# Tuning a minibinder against a cupin domain

The surface covered by this 75-residue helical minibinder was a stretch of β-strands and flanking loops, mixing aromatic, polar and charged side chains. It belonged to the target, a cupin type-2 domain-containing protein from Flavobacterium.

Target sequence: MTDKINLVDLEKNILEHHYNDKVVSVNDHCLRIAINKNNIFPWHKHNRTDELFIVLEGNLRIEFENGEFVDLFPNDTYCIKSGIIHRTIAIGRTVNLCFESDEEDTEYIDFNE

Starting binder: SNYTLKELLDLIKEAIKNEDFEATEELVEELQEKFPYLGKLLEEEEFIEKFKQFKNGEITAEEMSRYFERLTRPQ

Computed backbone of the complex, before any changes:
């Protein structure tokens, strides 16, 4: 029983405003924890993989190419299917998990020209 | 000056791996200028301190590269 991880304890010990790392592997997938504060990541998509967001703290906004967005609060989940262009916005301090493939699968989308 | 975001990030990772501190600084400045949302993370005290540790040999190129990868990884 040495493999128990309490996520609240884990995040309490992370003092960085920006953090992203793997918590545990499950087959060819992993659970990652991300901590962010008042930042926006670039537009991108994942060509082969879905990813599951699970919010533990704060307000994580996911924006989509068509201008729509979803706001996720603690205990909300959201699965982004492969190929969907999106970006994430941390409104205040946010803590979320991502369950995703171990495979690197990011394609940046550059709308600026 | 014509780099896409991916190309610029890849160049920064390569410069880190080669311990080319001057090239890394120049490329980070370009990221901050051209891609301000992501570049803003590299203006924060957390990044500045980590890069200083890298320049001083307190962390390895591998450690700095892994940190940069995690910091800039979009979800």
């Amino acid at each position: 029983m040495t493999d128990k991880i309490n996520l609240v304890d884990l995040e309490k010990n992370i003092l960085e405003h920006h953090y992203n790392d793997k918590v545990v592997s499950v087959n060819d997938h992993c659970l990652r924890i991300a901590i962010n504060k008042n930042n926006i990541f670039p537009w991108h998509k994942h060509n082969r993989t879905d990813e599951l967001f699970i919010v533990l703290e704060g307000n994580l906004r996911i924006e989509f190419e068509n201008g729509e967005f979803v706001d996720l609060f603690p205990n909300d989940t959201y699965c982004i299917k492969s190929g969907i262009i999106h970006r994430t916005i941390a409104i205040g301090r946010t803590v979320n998990l991502c369950f995703e493939s171990d495979e690197e699968d990011t394609e940046y989308i550059d709308f600026n020209e | 000056s014509n780099y896409t975001l991916k190309e610029l990030l890849d160049l920064i990772k390569e410069a880190i791996k080669n311990e080319d501190f001057e090239a890394t600084e120049e490329l980070v400045e370009e990221l901050q200028e051209k891609f301000p949302y992501l570049g803003k993370l590299l203006e924060e005290e957390e990044f500045i301190e980590k890069f200083k540790q890298f320049k001083n040999g307190e962390i390895t190129a591998e450690e700095m590269s892994r940190y940069f990868e995690r910091l800039t990884r979009p979800q």

The binder's first helix lay against target Pro42 and Tyr108, its third covered target Asn39 to Pro42, and its tail reached toward target Phe53 and Cys98. All structures and binding outcomes here were computed, not measured. Each step mutated the working design, the best binder so far, and was compared with it.

## Step 1: Y37F/L38V/R70E/P74R

After Y37F/L38V/R70E/P74R, predicted affinity was far lower. The variant could not be placed reliably, so its contacts were unknown. Binder Arg70 had formed a salt bridge with target Asp21, and binder Pro74 had nestled among target Phe41, His44 and Tyr108. Reversing that charge and crowding that niche were plausible costs.

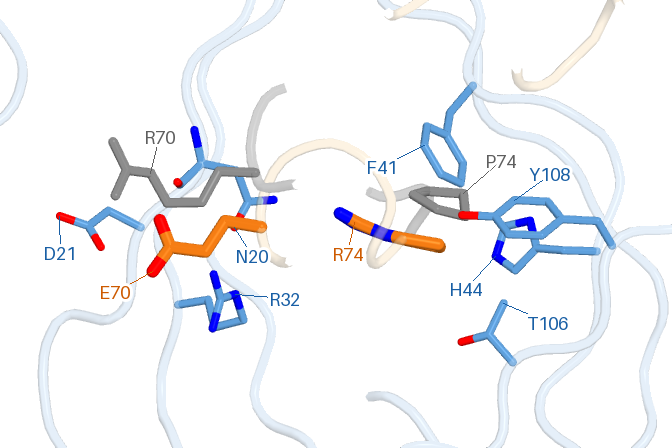
P74R and R70E near target Asp21, Phe41 and Tyr108, with old side chains gray, new ones orange and target residues blue. In every panel, a dashed line is a polar contact in that particular model; some don't hold up in repeat predictions, and the text doesn't count them.

## Step 2: K6M/L41K/E44M/L71Q

Swapping in K6M/L41K/E44M/L71Q left a much weaker predicted binder. On binder helix 3, Lys41 hydrogen-bonded to target Asn36 but lost leucine's contact with target Asn39. Binder Met44 gave up a hydrogen bond to target His18, while Gln71 gained bonds to target Glu16 and His18. The new polar contacts apparently could not compensate.

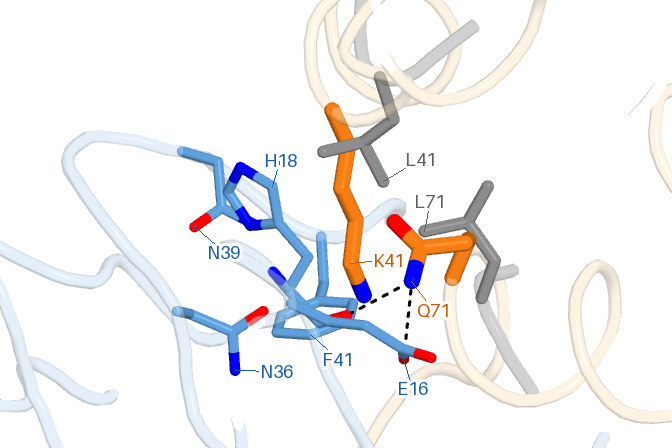
L41K and L71Q with target Glu16, His18 and Asn36.

## Step 3: E46K/R70Y/T72V

For the E46K/R70Y/T72V variant, modelled binding strength shrank. Binder Lys46 gained a salt bridge with target Glu16, but neutral Tyr70, on binder helix 5, lost the one with target Asp21. Binder position 72 only grazed the surface either way. The exchange of charge pairs may have been unequal.

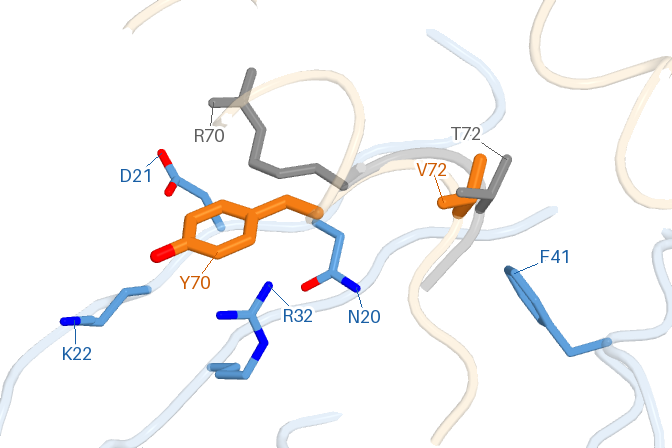
R70Y and T72V with target Asn20, Asp21 and Phe41.

## Step 4: L5R/R70Q/R73K/P74Q

After L5R/R70Q/R73K/P74Q, computed affinity fell sharply, and no dependable binding arrangement emerged. Both binder arginines had paired with target carboxylates, while binder Leu5 and Pro74 had rested on target Tyr108. Altering charged and nonpolar contacts together left no single mutation to blame.

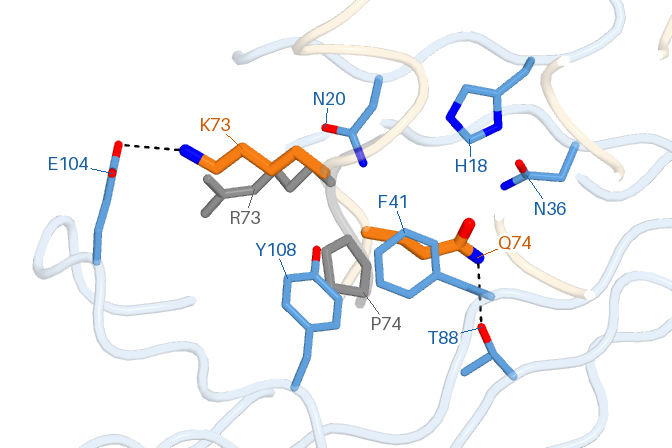
P74Q and R73K with target Phe41, Glu104 and Tyr108.

## Step 5: Y37R/L38F/L41K/E46S

Introducing Y37R/L38F/L41K/E46S gave a far weaker predicted binder whose position on the target was uncertain. Binder Tyr37, Leu38 and Leu41 had covered target Ile40, Phe41 and Pro42. That greasy patch probably suited two positive charges and a bulkier ring poorly.

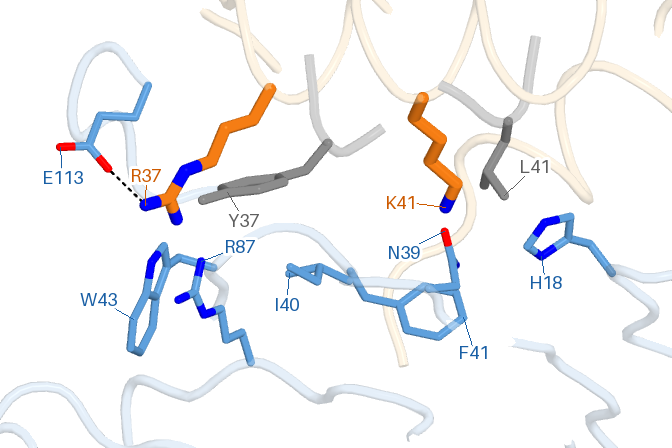
L41K and Y37R with target His18, Ile40 and Phe41.

## Step 6: K6N/L9F/Q75W

With K6N/L9F/Q75W, expected binding strength declined. Binder Asn6 and Phe9 still met target Tyr108. Binder Gln75 had sat against target Phe53 and Cys98 and hydrogen-bonded to Asn96; tryptophan instead lay by target Ala34, Phe41 and Thr88, and the binder shifted. Its ring was perhaps too large for the original site.

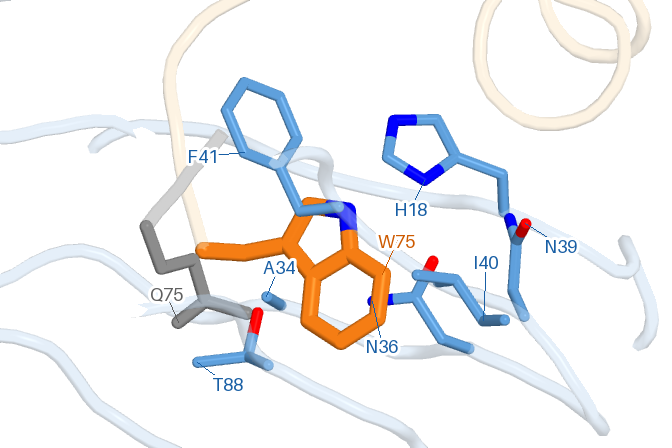
Q75W with target Ala34, Phe41 and Thr88.

## Step 7: K6D/Y37N

After K6D/Y37N, predicted affinity was higher, and this variant replaced the starting binder as the working design. Binder Asp6 still touched target Tyr108, and Asn37 still touched target Ile40. Elsewhere, binder Leu71 settled against target His18. The shorter side chains may have allowed closer seating, though neither was tested alone.

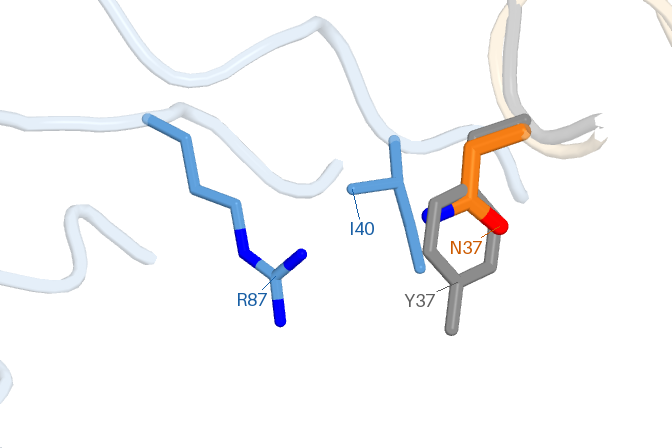
Y37N with target Ile40 and Arg87.

## Step 8: E44Q/E46R/L71V/Q75A

Swapping in E44Q/E46R/L71V/Q75A left a far weaker modelled binder. Binder Ala75 was too short to keep glutamine's hold on target Phe53, Asn96 and Cys98. Binder Gln44 and Val71 lost contacts with target His18, and Arg46 lost a hydrogen bond to the target His17 backbone. Both regions plausibly contributed.

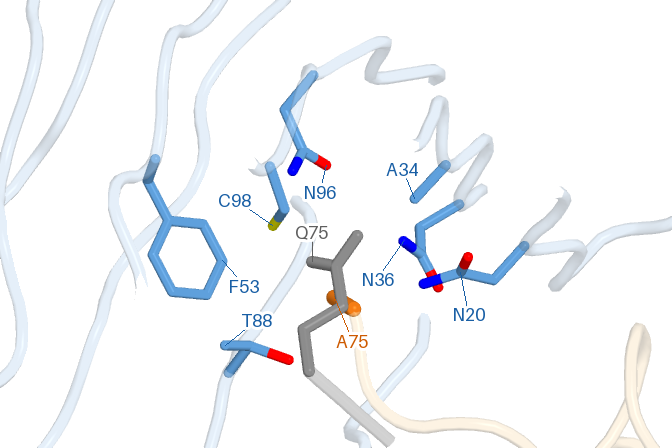
Q75A with target Phe53, Asn96 and Cys98.

## Step 9: D6L/L38Y/E46D/P74A

For D6L/L38Y/E46D/P74A, computed binding strength dropped steeply. Binder Tyr38 met target Tyr108 in place of Phe41, while binder Leu5, Leu9 and Asn37 each lost packing. Binder Ala74 kept proline's aromatic neighbours but lacked its rigidity. A displaced helix or a looser tail could have been responsible.

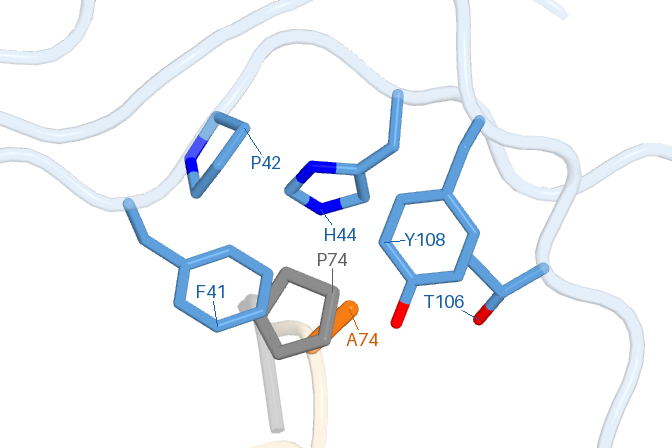
P74A with target Phe41, His44 and Tyr108.

## Step 10: D6Q/L38K/E46H

After D6Q/L38K/E46H, expected affinity was much lower. Binder Lys38 retained target Pro42 but lost Phe41, whose ring likely preferred a nonpolar partner. Binder His46 lay against target Leu15 and Glu16, without glutamate's hydrogen bond to the target His17 backbone.

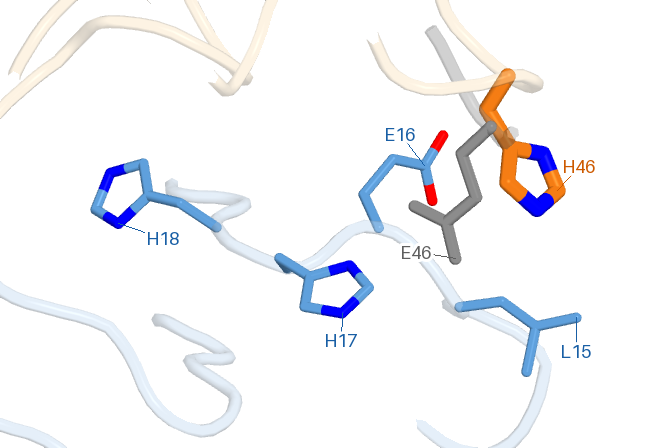
E46H with target Leu15, Glu16 and His17.

## Step 11: E19G/R66G/R73H

Introducing E19G/R66G/R73H produced a stronger predicted binder, and all three mutations were kept. In the binder's tail, Arg73 had paired with target Glu100 but sat beside the like-charged target Arg32. Histidine hydrogen-bonded to both and touched target Asn20, suggesting relief from repulsion. Binder Arg70 also switched its salt bridge from target Asp21 to Glu16. Neither glycine made lasting target contact, although indirect effects remained possible.

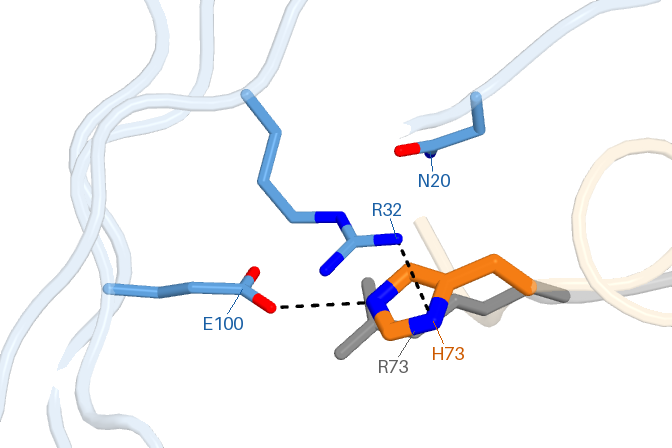
R73H with target Asn20, Arg32 and Glu100.

## Step 12: L9Y/Y67K

For the L9Y/Y67K variant, modelled binding strength shrank greatly. Binder Tyr9 stayed on target Tyr108, but binder Leu5 left target Pro42. On binder helix 5, Lys67 replaced tyrosine's packing against target Glu16 with a salt bridge, while Arg70 lost its own. The two positive side chains may have competed for one carboxylate.

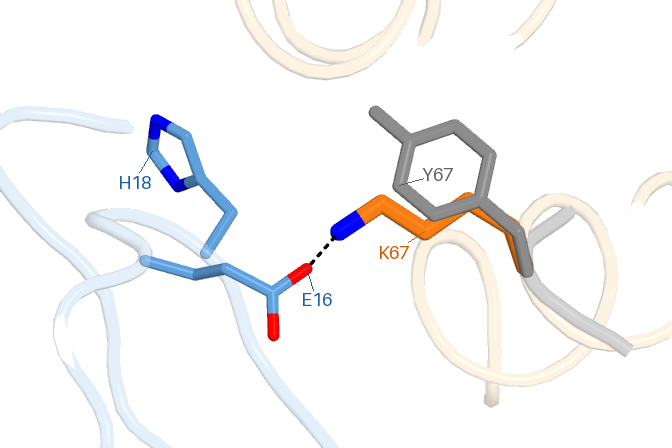
Y67K with target Glu16 and His18.

## Step 13: D6Q/L27H/E33V/I59L

After D6Q/L27H/E33V/I59L, computed affinity rose, and all four mutations entered the working design. Binder Gln6 leaned on target Tyr108 as aspartate had, and the other three positions had no persistent target partners. The contacts did not explain the gain.

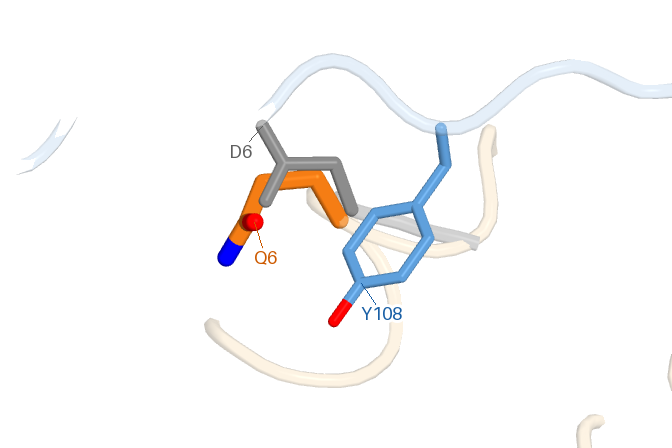
D6Q with target Tyr108.

## Step 14: G19E/I48K/L71K/H73R

Swapping in G19E/I48K/L71K/H73R left a much weaker predicted binder. Binder Lys71 added hydrogen bonds to target His18, but binder Glu44 lost one. Binder Arg73 again faced target Arg32, and binder Glu46 and Glu69 approached target Glu16 and Glu104, respectively. Accumulated repulsion was a likely cost.

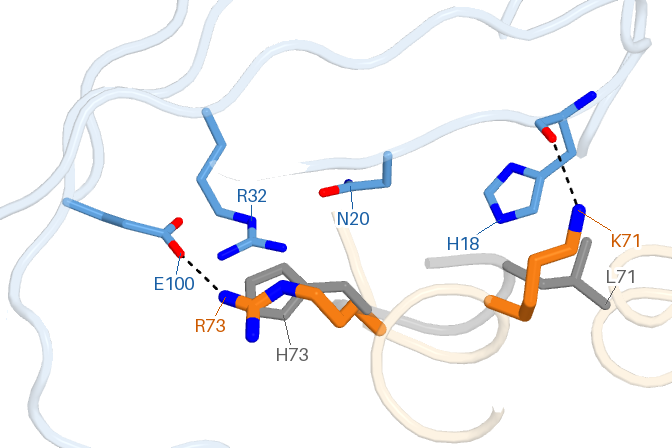
H73R and L71K with target His18, Arg32 and Glu100.

## Step 15: H27L/E43K/I48K/H73R

With H27L/E43K/I48K/H73R, expected binding strength decreased. Of the mutated binder residues, only Arg73 consistently touched the target, trading histidine's hydrogen bonds for salt bridges with target Glu100 and Glu104. Its closeness to target Arg32, and the loss of binder Arg70's bridge to target Glu16, may have outweighed them.

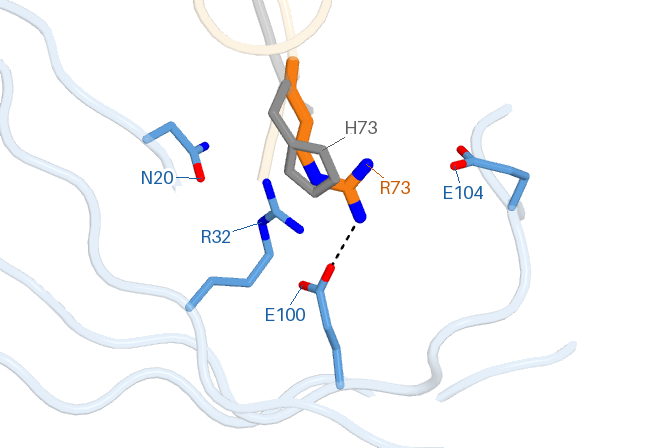
H73R with target Arg32, Glu100 and Glu104.

## Step 16: L5F/L41A/P74L

After L5F/L41A/P74L, modelled affinity was far lower. Binder Phe5 lost target Pro42, Ala41 lost target Asn39, and Leu74 left target Phe41 for Pro42 and His44. The binder shifted, lifting its Gln6 and Leu9 off target Tyr108. All three replacements were nonpolar, which suggested that shape mattered too.

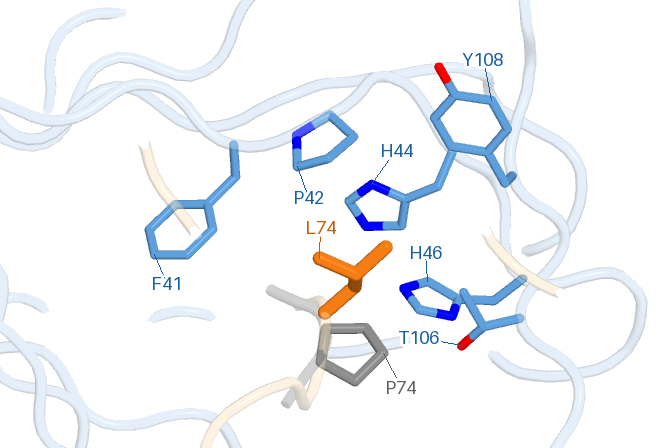
P74L with target Phe41, Pro42 and His44.

## Step 17: L5R/N37D

Introducing L5R/N37D gave a weaker predicted binder. Binder Arg5 gained a salt bridge with target Asp110 but lost Pro42, and binder Asp37 moved from target Ile40 to Pro42. Binder Leu41 exchanged target His18 and Asn39 for Phe41. The added charge pair seemingly did not repay the rearranged packing.

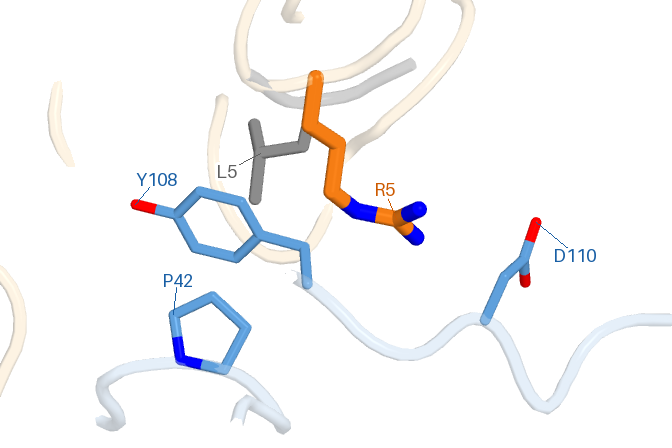
L5R with target Pro42, Tyr108 and Asp110.

## Step 18: L9F/L38M/L41G

For L9F/L38M/L41G, computed binding strength fell heavily. Binder Phe9 and Met38 kept the leucines' partners, but Gly41 lost target Asn39 and only brushed His18. Glycine removes side-chain packing and tends to destabilize helices, making it the likeliest cause, though it was not tested alone.

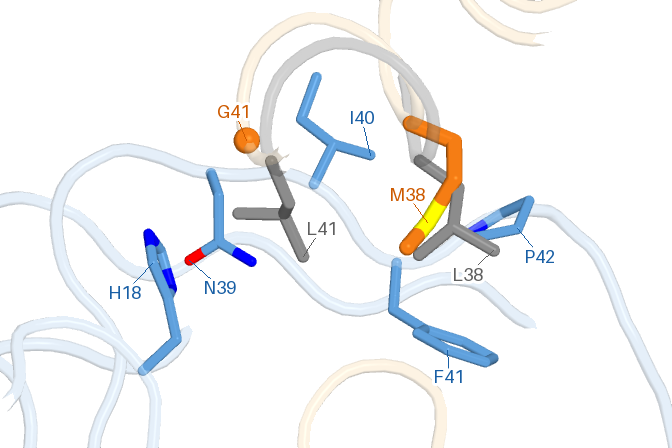
L38M and L41G with target His18, Asn39 and Phe41.

## The final design and its lessons

The best design came from step 13 and was predicted to bind far better than the start. It carried K6Q/E19G/L27H/E33V/Y37N/I59L/R66G/R73H.

Final binder: SNYTLQELLDLIKEAIKNGDFEATEEHVEELQVKFPNLGKLLEEEEFIEKFKQFKNGELTAEEMSGYFERLTHPQ

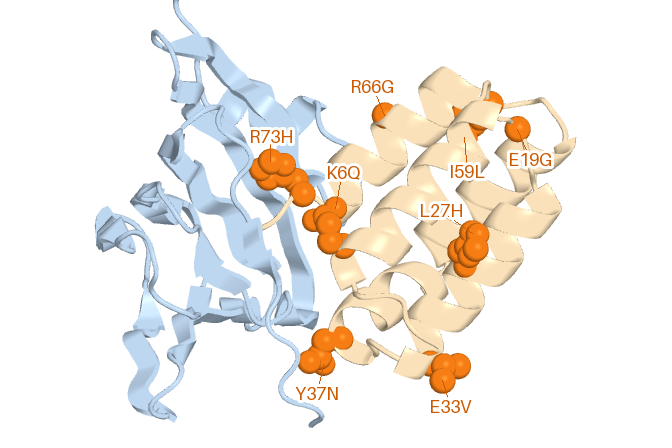
The final complex, with the target pale blue, the binder pale orange and side chains that differ from the start as orange spheres.

Because mutations always came in groups, preferences at single positions remained inferences. The predictions favored binder leucines at 5, 9, 38 and 41, against target Tyr108, Pro42, Phe41 and His18, with neutral amides at neighbouring binder positions 6 and 37. Along target Glu16 to Asp21, they favored keeping binder Glu44 and Glu46 for hydrogen bonds, Tyr67 and Leu71 for packing, and Arg70 for a salt bridge.

In the binder's tail, they favored hydrogen-bonding His73 beside target Arg32 and Glu100, compact Pro74 against target Phe41, and slender, polar Gln75 reaching target Asn96. They disfavored variants that charged or markedly resized the interface leucines, replaced the last two residues, returned a positive charge beside target Arg32, or bought a salt bridge at the expense of existing contacts.